# Binder changes along a strand and helix of an FCP1 homology domain

An arginine on a surface helix marked the binding site, which also took in a neighboring strand edge carrying a tyrosine and a histidine. The target was an FCP1 homology domain-containing protein from Candidatus Magasanikbacteria, possibly one domain of it, and the binder was a 75-residue miniprotein. All structures were predicted, and every statement about binding rests on computed assessments of their interfaces, not on measurement.

Target sequence: MIEKKCLFFDFDGVLLDSYNPKKNINFFNYHVGNKLPLVSGMEKVVSELADKYLLYIISSSSVSTIRSFLALHHLQNYFTKILGSENSFGKADKMKEIIVENRLVPDQCLFVTDTADDIKEAHLVGVPVLAVTWGYGRIDEISKAGPEAIINKPSEIVSWLNKI

Starting binder: SNMETFVYKDKNEDGEDTATVIVDENPGENPMDVAVQEFNLDDPDGREEIREFLRENALEMSEDQIEELIELIYQ

Backbone model:
Amino acid sequence: MIEKKCLFFDFDGVLLDSYNPKKNINFFNYHVGNKLPLVSGMEKVVSELADKYLLYIISSSSVSTIRSFLALHHLQNYFTKILGSENSFGKADKMKEIIVENRLVPDQCLFVTDTADDIKEAHLVGVPVLAVTWGYGRIDEISKAGPEAIINKPSEIVSWLNKI
Amino acid sequence: SNMETFVYKDKNEDGEDTATVIVDENPGENPMDVAVQEFNLDDPDGREEIREFLRENALEMSEDQIEELIELIYQ
């Protein structure tokens, strides 16, 4: 069993509660909108995991939006790096970049995500996946994609990592 | 300029309108050089408190842009 060092998190449907899209107003360099809710229980999980692992966000959303979300929820200091839409590569390429930068092997990493497409992206680079049920993905499609496990609440991320 | 300002509107437990104002001076830089404060919009001092926060933290915003943003927050 290879010791985990690095956790990748998807943003939409994993950290950001998937059920609260609201109208945003964007003018020049400022944005006004309704609160972006954090998935219940994730604050404690993120703070706990940051003590043992390097944490990254891998997303197709803009880095600036993700930074504002982390600031809103006081999580900004737990994450080592955010790779978003400003990074022109897909999620597989984003994870590979971090693996190479840190001189890791893929089995030292874990991707926490909610869709079958993301599981397939992770498997292109050999990164195991812990799939979550509280996001956008259909559970039958997730199961077919072959994650290491499927979990139903954020605290199970910690429990799963403690078992391996 | 790379500075970005985000405002997230909500209600508190007493049903009062709030705004969390976030100023990100260096988006995409790794240090979390972000200023964050929540304001009560039903407080009569709320506009001036937001104005002072923006003056102190959003150094690239003009006074006209600050007032425009405050009007959007209070819409």
């Amino acid at each position: 069993m290879i010791e985990k060092k690095c956790l990748f998190f998807d943003f939409d449907g994993v950290l950001l509660d998937s059920y609260n899209p609201k109208k945003n107003i964007n003018f020049f360099n400022y944005h006004v909108g309704n609160k972006l809710p954090l998935v219940s229980g994730m604050e404690k999980v993120v703070s706990e995991l940051a003590d043992k692992y390097l944490l990254y966000i891998i997303s197709s959303s803009s880095v600036s939006t993700i930074r504002s979300f982390l600031a809103l929820h006081h999580l900004q200091n737990y994450f080592t790096k955010i790779l978003g839409s400003e990074n022109s590569f897909g999620k597989a390429d984003k994870m590979k970049e971090i693996i190479v930068e840190n001189r890791l092997v893929p089995d030292q990493c874990l991707f926490v995500t909610d869709t079958a497409d993301d599981i397939k992206e992770a498997h292109l680079v050999g990164v195991p996946v812990l799939a979550v049920t509280w996001g956008y993905g259909r559970i039958d499609e997730i199961s077919k994609a072959g994650p290491e496990a499927i979990i139903n609440k954020p605290s199970e991320i910690v429990s799963w990592l403690n078992k391996i | 300029s790379n500075m970005e300002t985000f405002v997230y509107k909500d209600k508190n437990e007493d049903g009062e309108d709030t705004a969390t104002v976030i100023v990100d001076e260096n988006p995409g830089e790794n240090p979390m050089d972000v200023a964050v404060q929540e304001f009560n919009l039903d407080d009569p001092d709320g506009r001036e408190e937001i104005r002072e926060f923006l003056r102190e933290n959003a150094l690239e915003m003009s006074e006209d842009q600050i007032e425009e943003l405050i009007e959007l927050i209070y819409q």

In the starting model, the binder's first strand paired with the target backbone at N29, H31, G33 and K35. Its second strand lay against the target helix bearing R67, and its second helix reached target F27 and Y30. Each round changed the binder and compared the result with the parent, the best design up to that point.

## The first strand and the loop beside the target helix

Round 1 tested F6L in the first strand, where the phenylalanine had rested against target H31, S64, T65 and S68. The variant scored far below the parent, and no reliable pose was obtained. A broad, flat ring probably covered this gap between the target's strand and helix better than a smaller, branched leucine could.

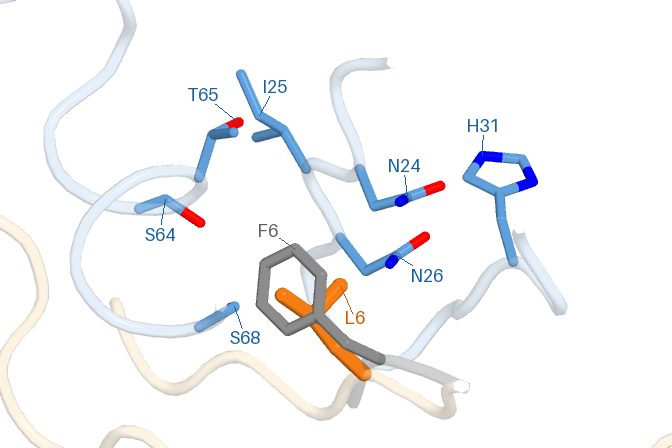
F6L near target H31, S64, T65 and S68, with the old side chain in gray, the new one in orange and target residues in blue. These views use one predicted model apiece and draw its polar contacts as dashes; only those that persist from model to model count as bonds in the text.

Round 2 introduced N26G/E29N in the loop after the second strand. Binder N26 had only grazed target R67, while E29 had hydrogen-bonded to that arginine through its backbone. Predicted affinity rose, and the variant became the parent. Binder N29 now packed on target K81, paired with the backbone of I82 and formed further hydrogen bonds to that backbone and to N87. Binder G28 took up a backbone bond to target R67, and binder P31 met target F79. Glycine's flexibility and asparagine's amide may together have let the loop settle onto this patch, but their contributions were not separated.

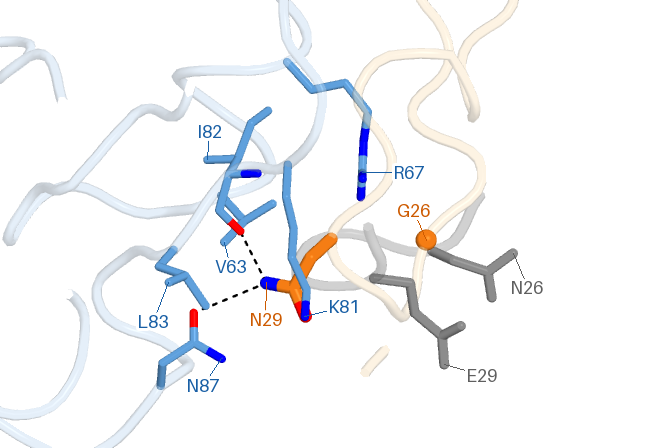
N26G/E29N near target R67, K81, I82 and N87, with the old binder laid onto the new pose.

Round 3 made E4L/G26S, replacing a glutamate that hydrogen-bonded to target S64 and a glycine that scarcely reached target R67. The pair scored below the parent. L4 packed on target N29 but could not make the hydrogen bond, and S26 remained marginal. Binder D24 also lost its packing on target S64, and binder P31 lost target T80 and K81. Either the missing polar bond or a less flexible loop could have been responsible.

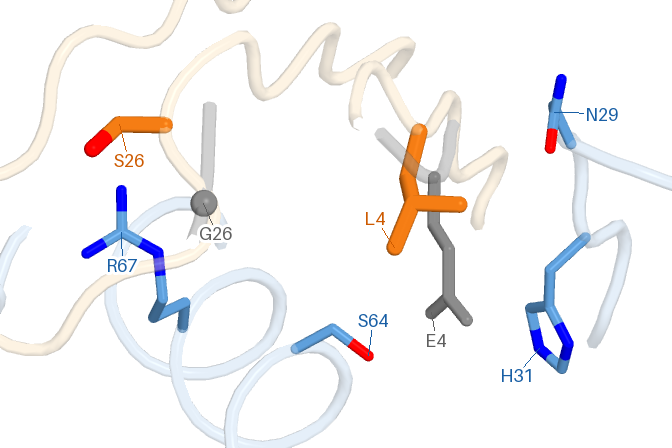
E4L/G26S with target N29, H31, S64 and R67.

## Side chains along the paired strand

In round 4, T5I replaced a threonine that paired with the backbone of target N29 and H31 and leaned on target Y30. Predicted affinity fell. Isoleucine kept all of these contacts, but farther away binder D33 lost its contacts with target R67, and binder V34 lost target A71. Nothing at position 5 itself explained the decline.

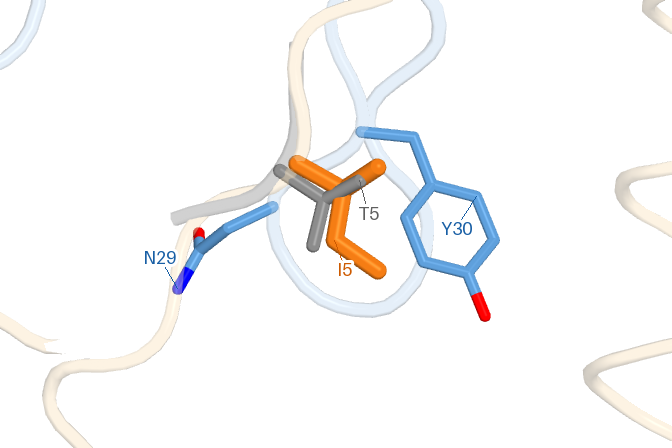
T5I beside target N29 and Y30.

Round 5 tested K9L farther along the strand, where the lysine's only contact was backbone pairing with target G33. This variant scored above the parent and replaced it. Leucine packed on target V32 and paired with the backbones of both G33 and K35, although binder V34 lost its contact with target A71. A compact hydrocarbon side chain probably suited the neighboring valine better than a flexible, charged one.

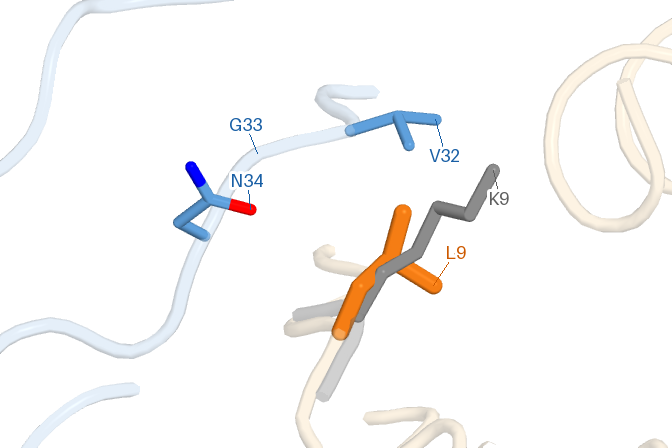
K9L beside target V32, G33 and N34.

Round 6 combined L9T/I22Q. L9 had covered target V32, and I22, in the second strand, had packed on target S68, A71 and L72. Predicted affinity was far lower, and the complex could not be modelled with confidence. Both changes put polar groups into largely nonpolar contacts, so either could have done the damage.

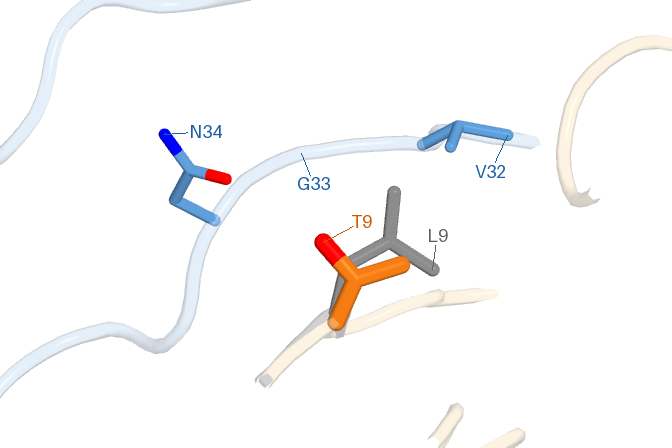
L9T near target V32, G33 and N34, with the variant laid onto the earlier design's pose.

Round 7 made M3H/T5I. M3 had just brushed target N29, and T5 still paired with the target strand and touched Y30. Predicted affinity rose, and both changes were carried forward. H3 was as peripheral as the methionine and I5 kept the threonine's contacts, while hydrogen bonds from binder G26 to target R67 and from binder E68 to target Y30 disappeared. The contacts did not account for the gain. Because T5I alone had scored below an earlier parent, its effect may have depended on H3, L9 or both.

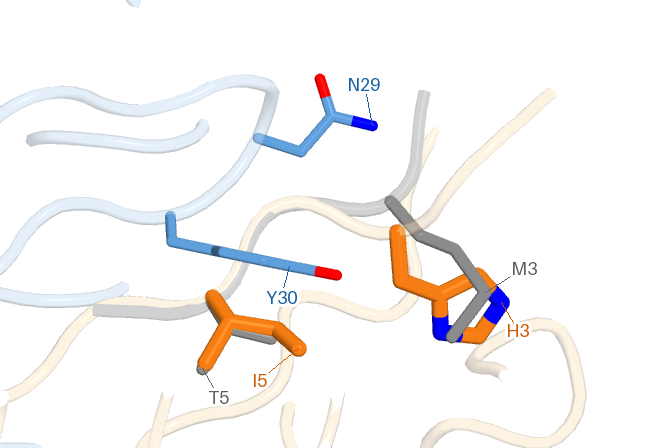
M3H/T5I beside target N29 and Y30.

## Around target Y30 and S64

Round 8 tested L69A in the binder's second helix, where the leucine had packed on target Y30. The variant scored far below the parent. Alanine still touched the tyrosine, and binder E4 gained a hydrogen bond to target H31. The methyl group probably covered much less of the ring, and it may also have left the helix poorly supported within the binder.

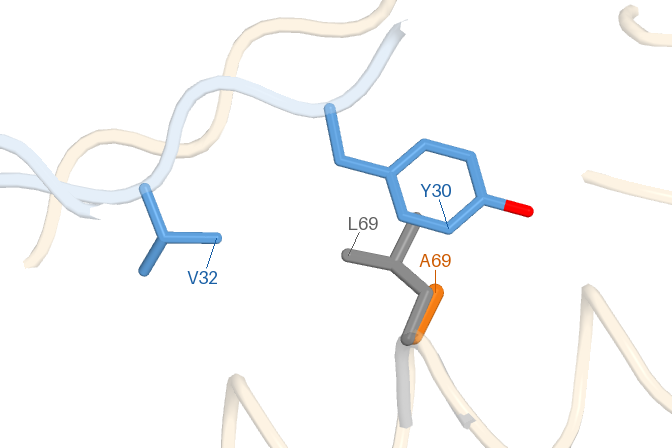
L69A with target Y30 and V32.

Round 9 introduced E4K/G28N. E4 had hydrogen-bonded to target S64, and the backbone of G28 to target R67. Predicted affinity fell sharply, with no dependable pose. Reversing the charge at position 4 may have disrupted a polar contact, and a side chain at position 28 may have crowded the loop. The round could not distinguish these effects.

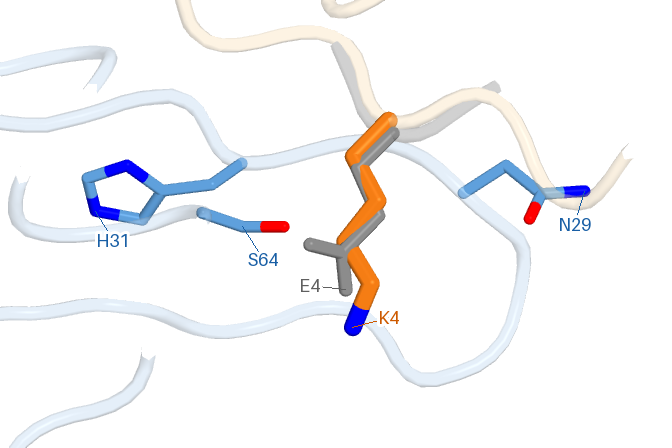
E4K near target N29, H31 and S64.

Round 10 changed adjacent strand residues with I5A/F6H. I5 had lain on target Y30, and F6 on target H31, S64, T65 and S68. The variant scored below the parent. A5 retained the backbone pairing and the tyrosine contact. H6 stayed on target H31 and S68 and hydrogen-bonded to S64, but no longer reached T65. The histidine ring may have partly stood in for phenylalanine, with the new polar contacts failing to offset the smaller nonpolar surface at both positions.

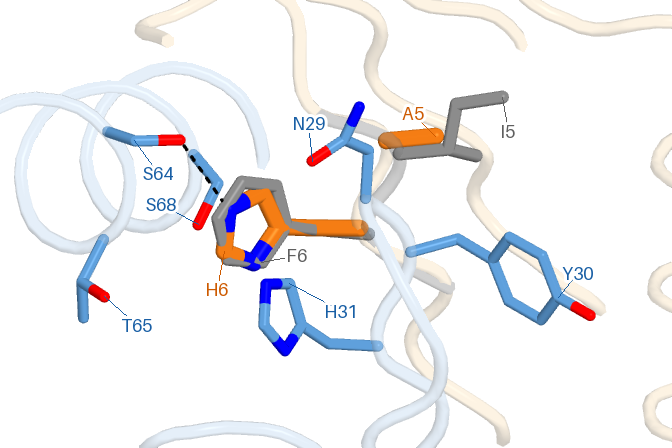
I5A/F6H with target Y30, H31, S64, T65 and S68.

## The loop across target R67 and Q76

Round 11 paired P31V/L69F. The proline had nestled among target Q76, F79, T80, K81 and I82, and the leucine had rested on target Y30. Predicted affinity was much lower, and no convincing pose emerged. Valine may have loosened a loop shaped by the proline ring, or phenylalanine may have been too bulky for the leucine's place.

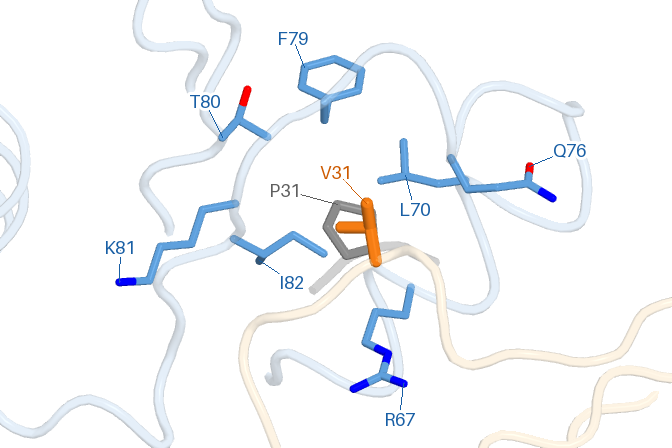
P31V near target Q76, F79, T80, K81 and I82.

In round 12, H3A/M32F replaced a histidine that hardly met target N29 and a methionine that packed on target Q76 and N77. The pair scored far below the parent. A3 gained a backbone hydrogen bond to target N29, while F32 kept only target N77. Binder P31 and D33 lost their packing on target K81 and R67, respectively. This suggested that the rigid ring displaced the loop, although a cost from H3A could not be excluded.

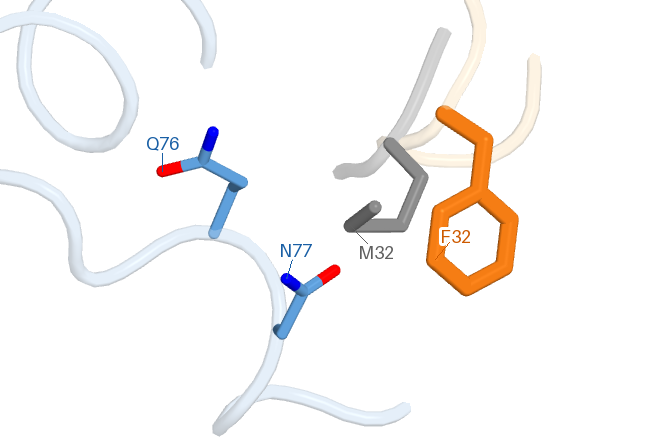
M32F beside target Q76 and N77.

Round 13 tested D33R/M61V. D33 had packed on target R67 and made a backbone hydrogen bond with it, and M61 had touched target Y30. Predicted affinity fell steeply. V61 remained on the tyrosine, joined by binder Q65, but R33 made no stable contact with the target. Binder N29 also lost its backbone pairing with target I82 and its bond to N87. Repulsion between the two arginines was a plausible cause, though the shorter side chain at position 61 may have contributed.

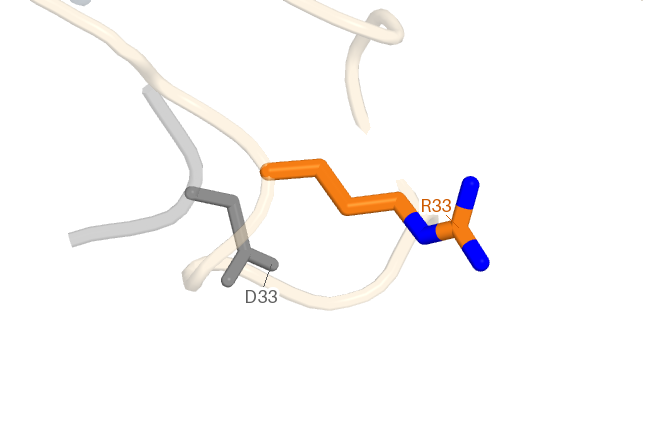
D33R, with the old binder laid onto the new pose and no target residue close enough to be drawn.

Round 14 made the single change G28A, at the glycine whose backbone bonded to target R67. Predicted affinity was far lower than the parent's. Alanine lost that bond and only skimmed target V63 and R67. Binder N29 lost a hydrogen bond to the backbone of target I82, and binder P31 came off target T80. The loop probably needed either the tight approach or the backbone angles that glycine allows, consistent with the result for the pair containing G28N.

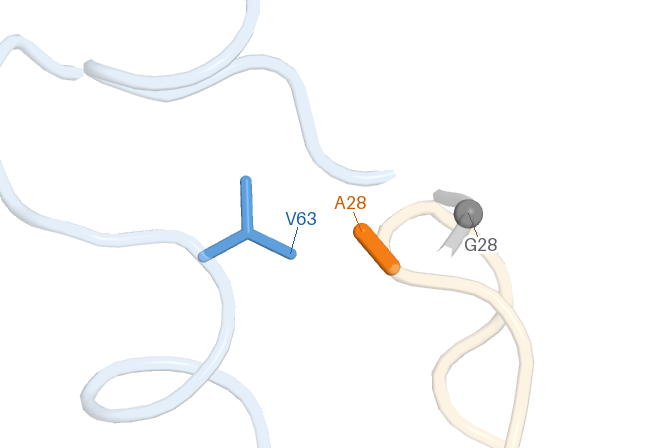
G28A beside target V63.

## The strand edge and its flanks

Round 15 combined L9F/M32F, replacing the leucine on target V32 and the methionine on target Q76 and N77. The variant scored far below the parent and had no trustworthy pose. M32F had now appeared in two pairs with large losses, which made it a suspect and left the effect of phenylalanine at position 9 unresolved.

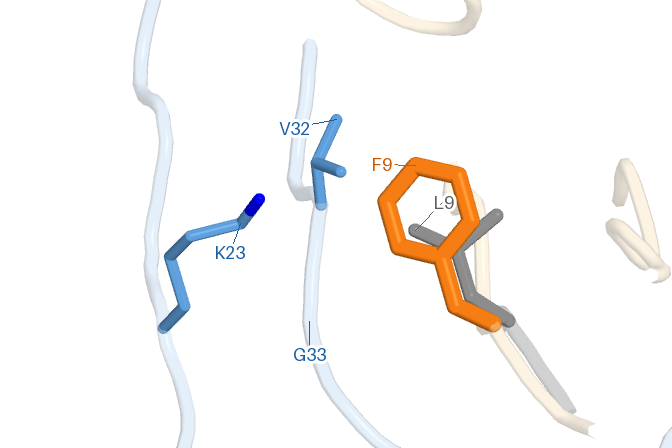
L9F near target K23, V32 and G33.

Round 16 tested Y8P in the first strand. The tyrosine had packed on target K35, L36, S68 and L72 and hydrogen-bonded to S68. Predicted affinity fell by a wide margin, and the binder could not be placed reliably. Proline removed both the ring and its hydroxyl. Having no backbone NH, it probably also distorted the strand that paired with the target.

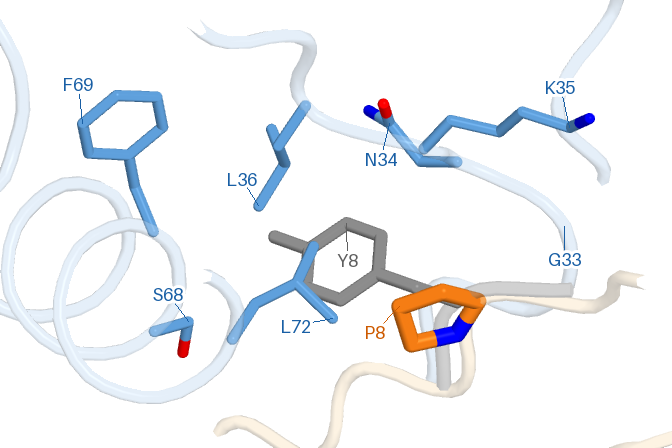
Y8P near target K35, L36, S68 and L72.

Round 17 introduced I5Y/Q75E. I5 had paired with the target strand and packed on Y30, while Q75, at the binder's C terminus, had barely reached target I25. Predicted affinity was essentially unchanged, and the parent was kept. Y5 preserved the isoleucine's contacts and added packing on target N29, and E75 stayed peripheral. Position 5 appeared to have room for a larger side chain, without evident benefit in this combination.

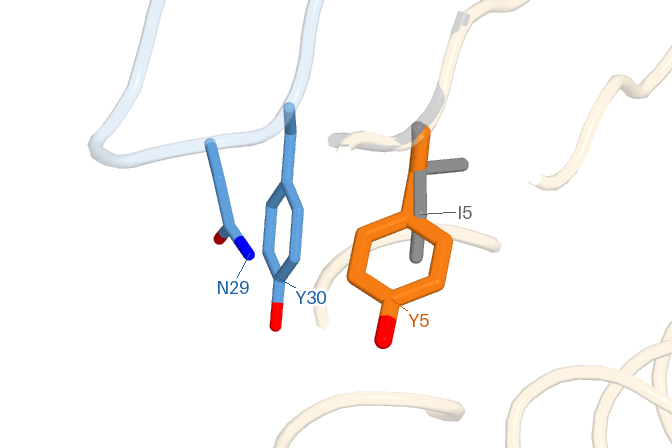
I5Y beside target N29 and Y30.

Round 18 made I5V/L9K, changing the residues that packed on target Y30 and V32, respectively. The variant scored below the parent. V5 kept the isoleucine's contacts, whereas K9 paired with the backbone of target G33 and K35 but no longer packed on V32. Losing that packing was the likelier cause, since it mirrored round 5, although I5V was not tested alone.

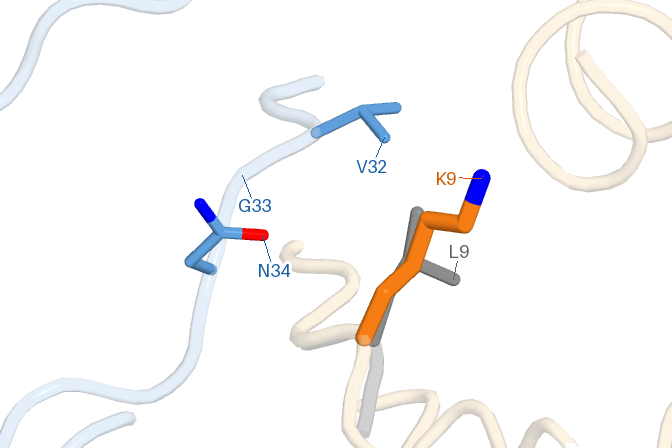
L9K beside target V32, G33 and N34.

## What the target favors in a binder

The best design was the one from round 7, carrying M3H/T5I/K9L/N26G/E29N. It scored far above the starting binder, and its interface was modelled with confidence.

Final binder: SNHEIFVYLDKNEDGEDTATVIVDEGPGNNPMDVAVQEFNLDDPDGREEIREFLRENALEMSEDQIEELIELIYQ

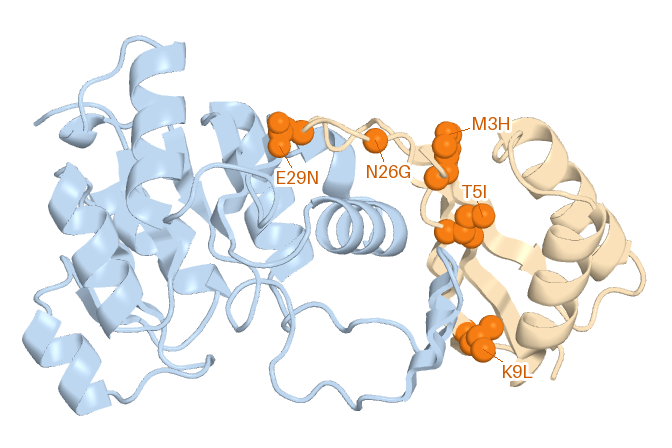
The whole final complex, with the target in pale blue, the binder in pale orange and side chains that differ from the start as orange spheres.

The predictions favored an unbroken binder strand paired with target N29, H31 and G33. Along it, they favored phenylalanine at position 6 between target H31 and the helix, tyrosine at 8 against target L36, S68 and L72, and leucine at 9 over target V32. Position 5 kept its backbone pairing with every side chain tried and showed no simple preference. At target Y30, leucine was preferred to alanine at binder position 69.

In the loop, the predictions favored glycine at 28 beside target R67, and the pairing of glycine at 26 with an asparagine at 29 that bonded to target I82 and N87. Tests of paired changes gave less certain support for keeping binder E4 at target S64, nonpolar I22 on the target helix, P31 in the hollow by target F79, flexible M32 at target Q76 and acidic D33 beside target R67. Binder D10 and D24 formed modelled salt bridges with target K35 and R67, but neither was varied.

The predictions argued most directly against proline at position 8, leucine in place of the ring at 6, even a methyl group at 28 and truncation at 69. More tentatively, they disfavored a bulky ring at 32 and a positive charge facing target R67.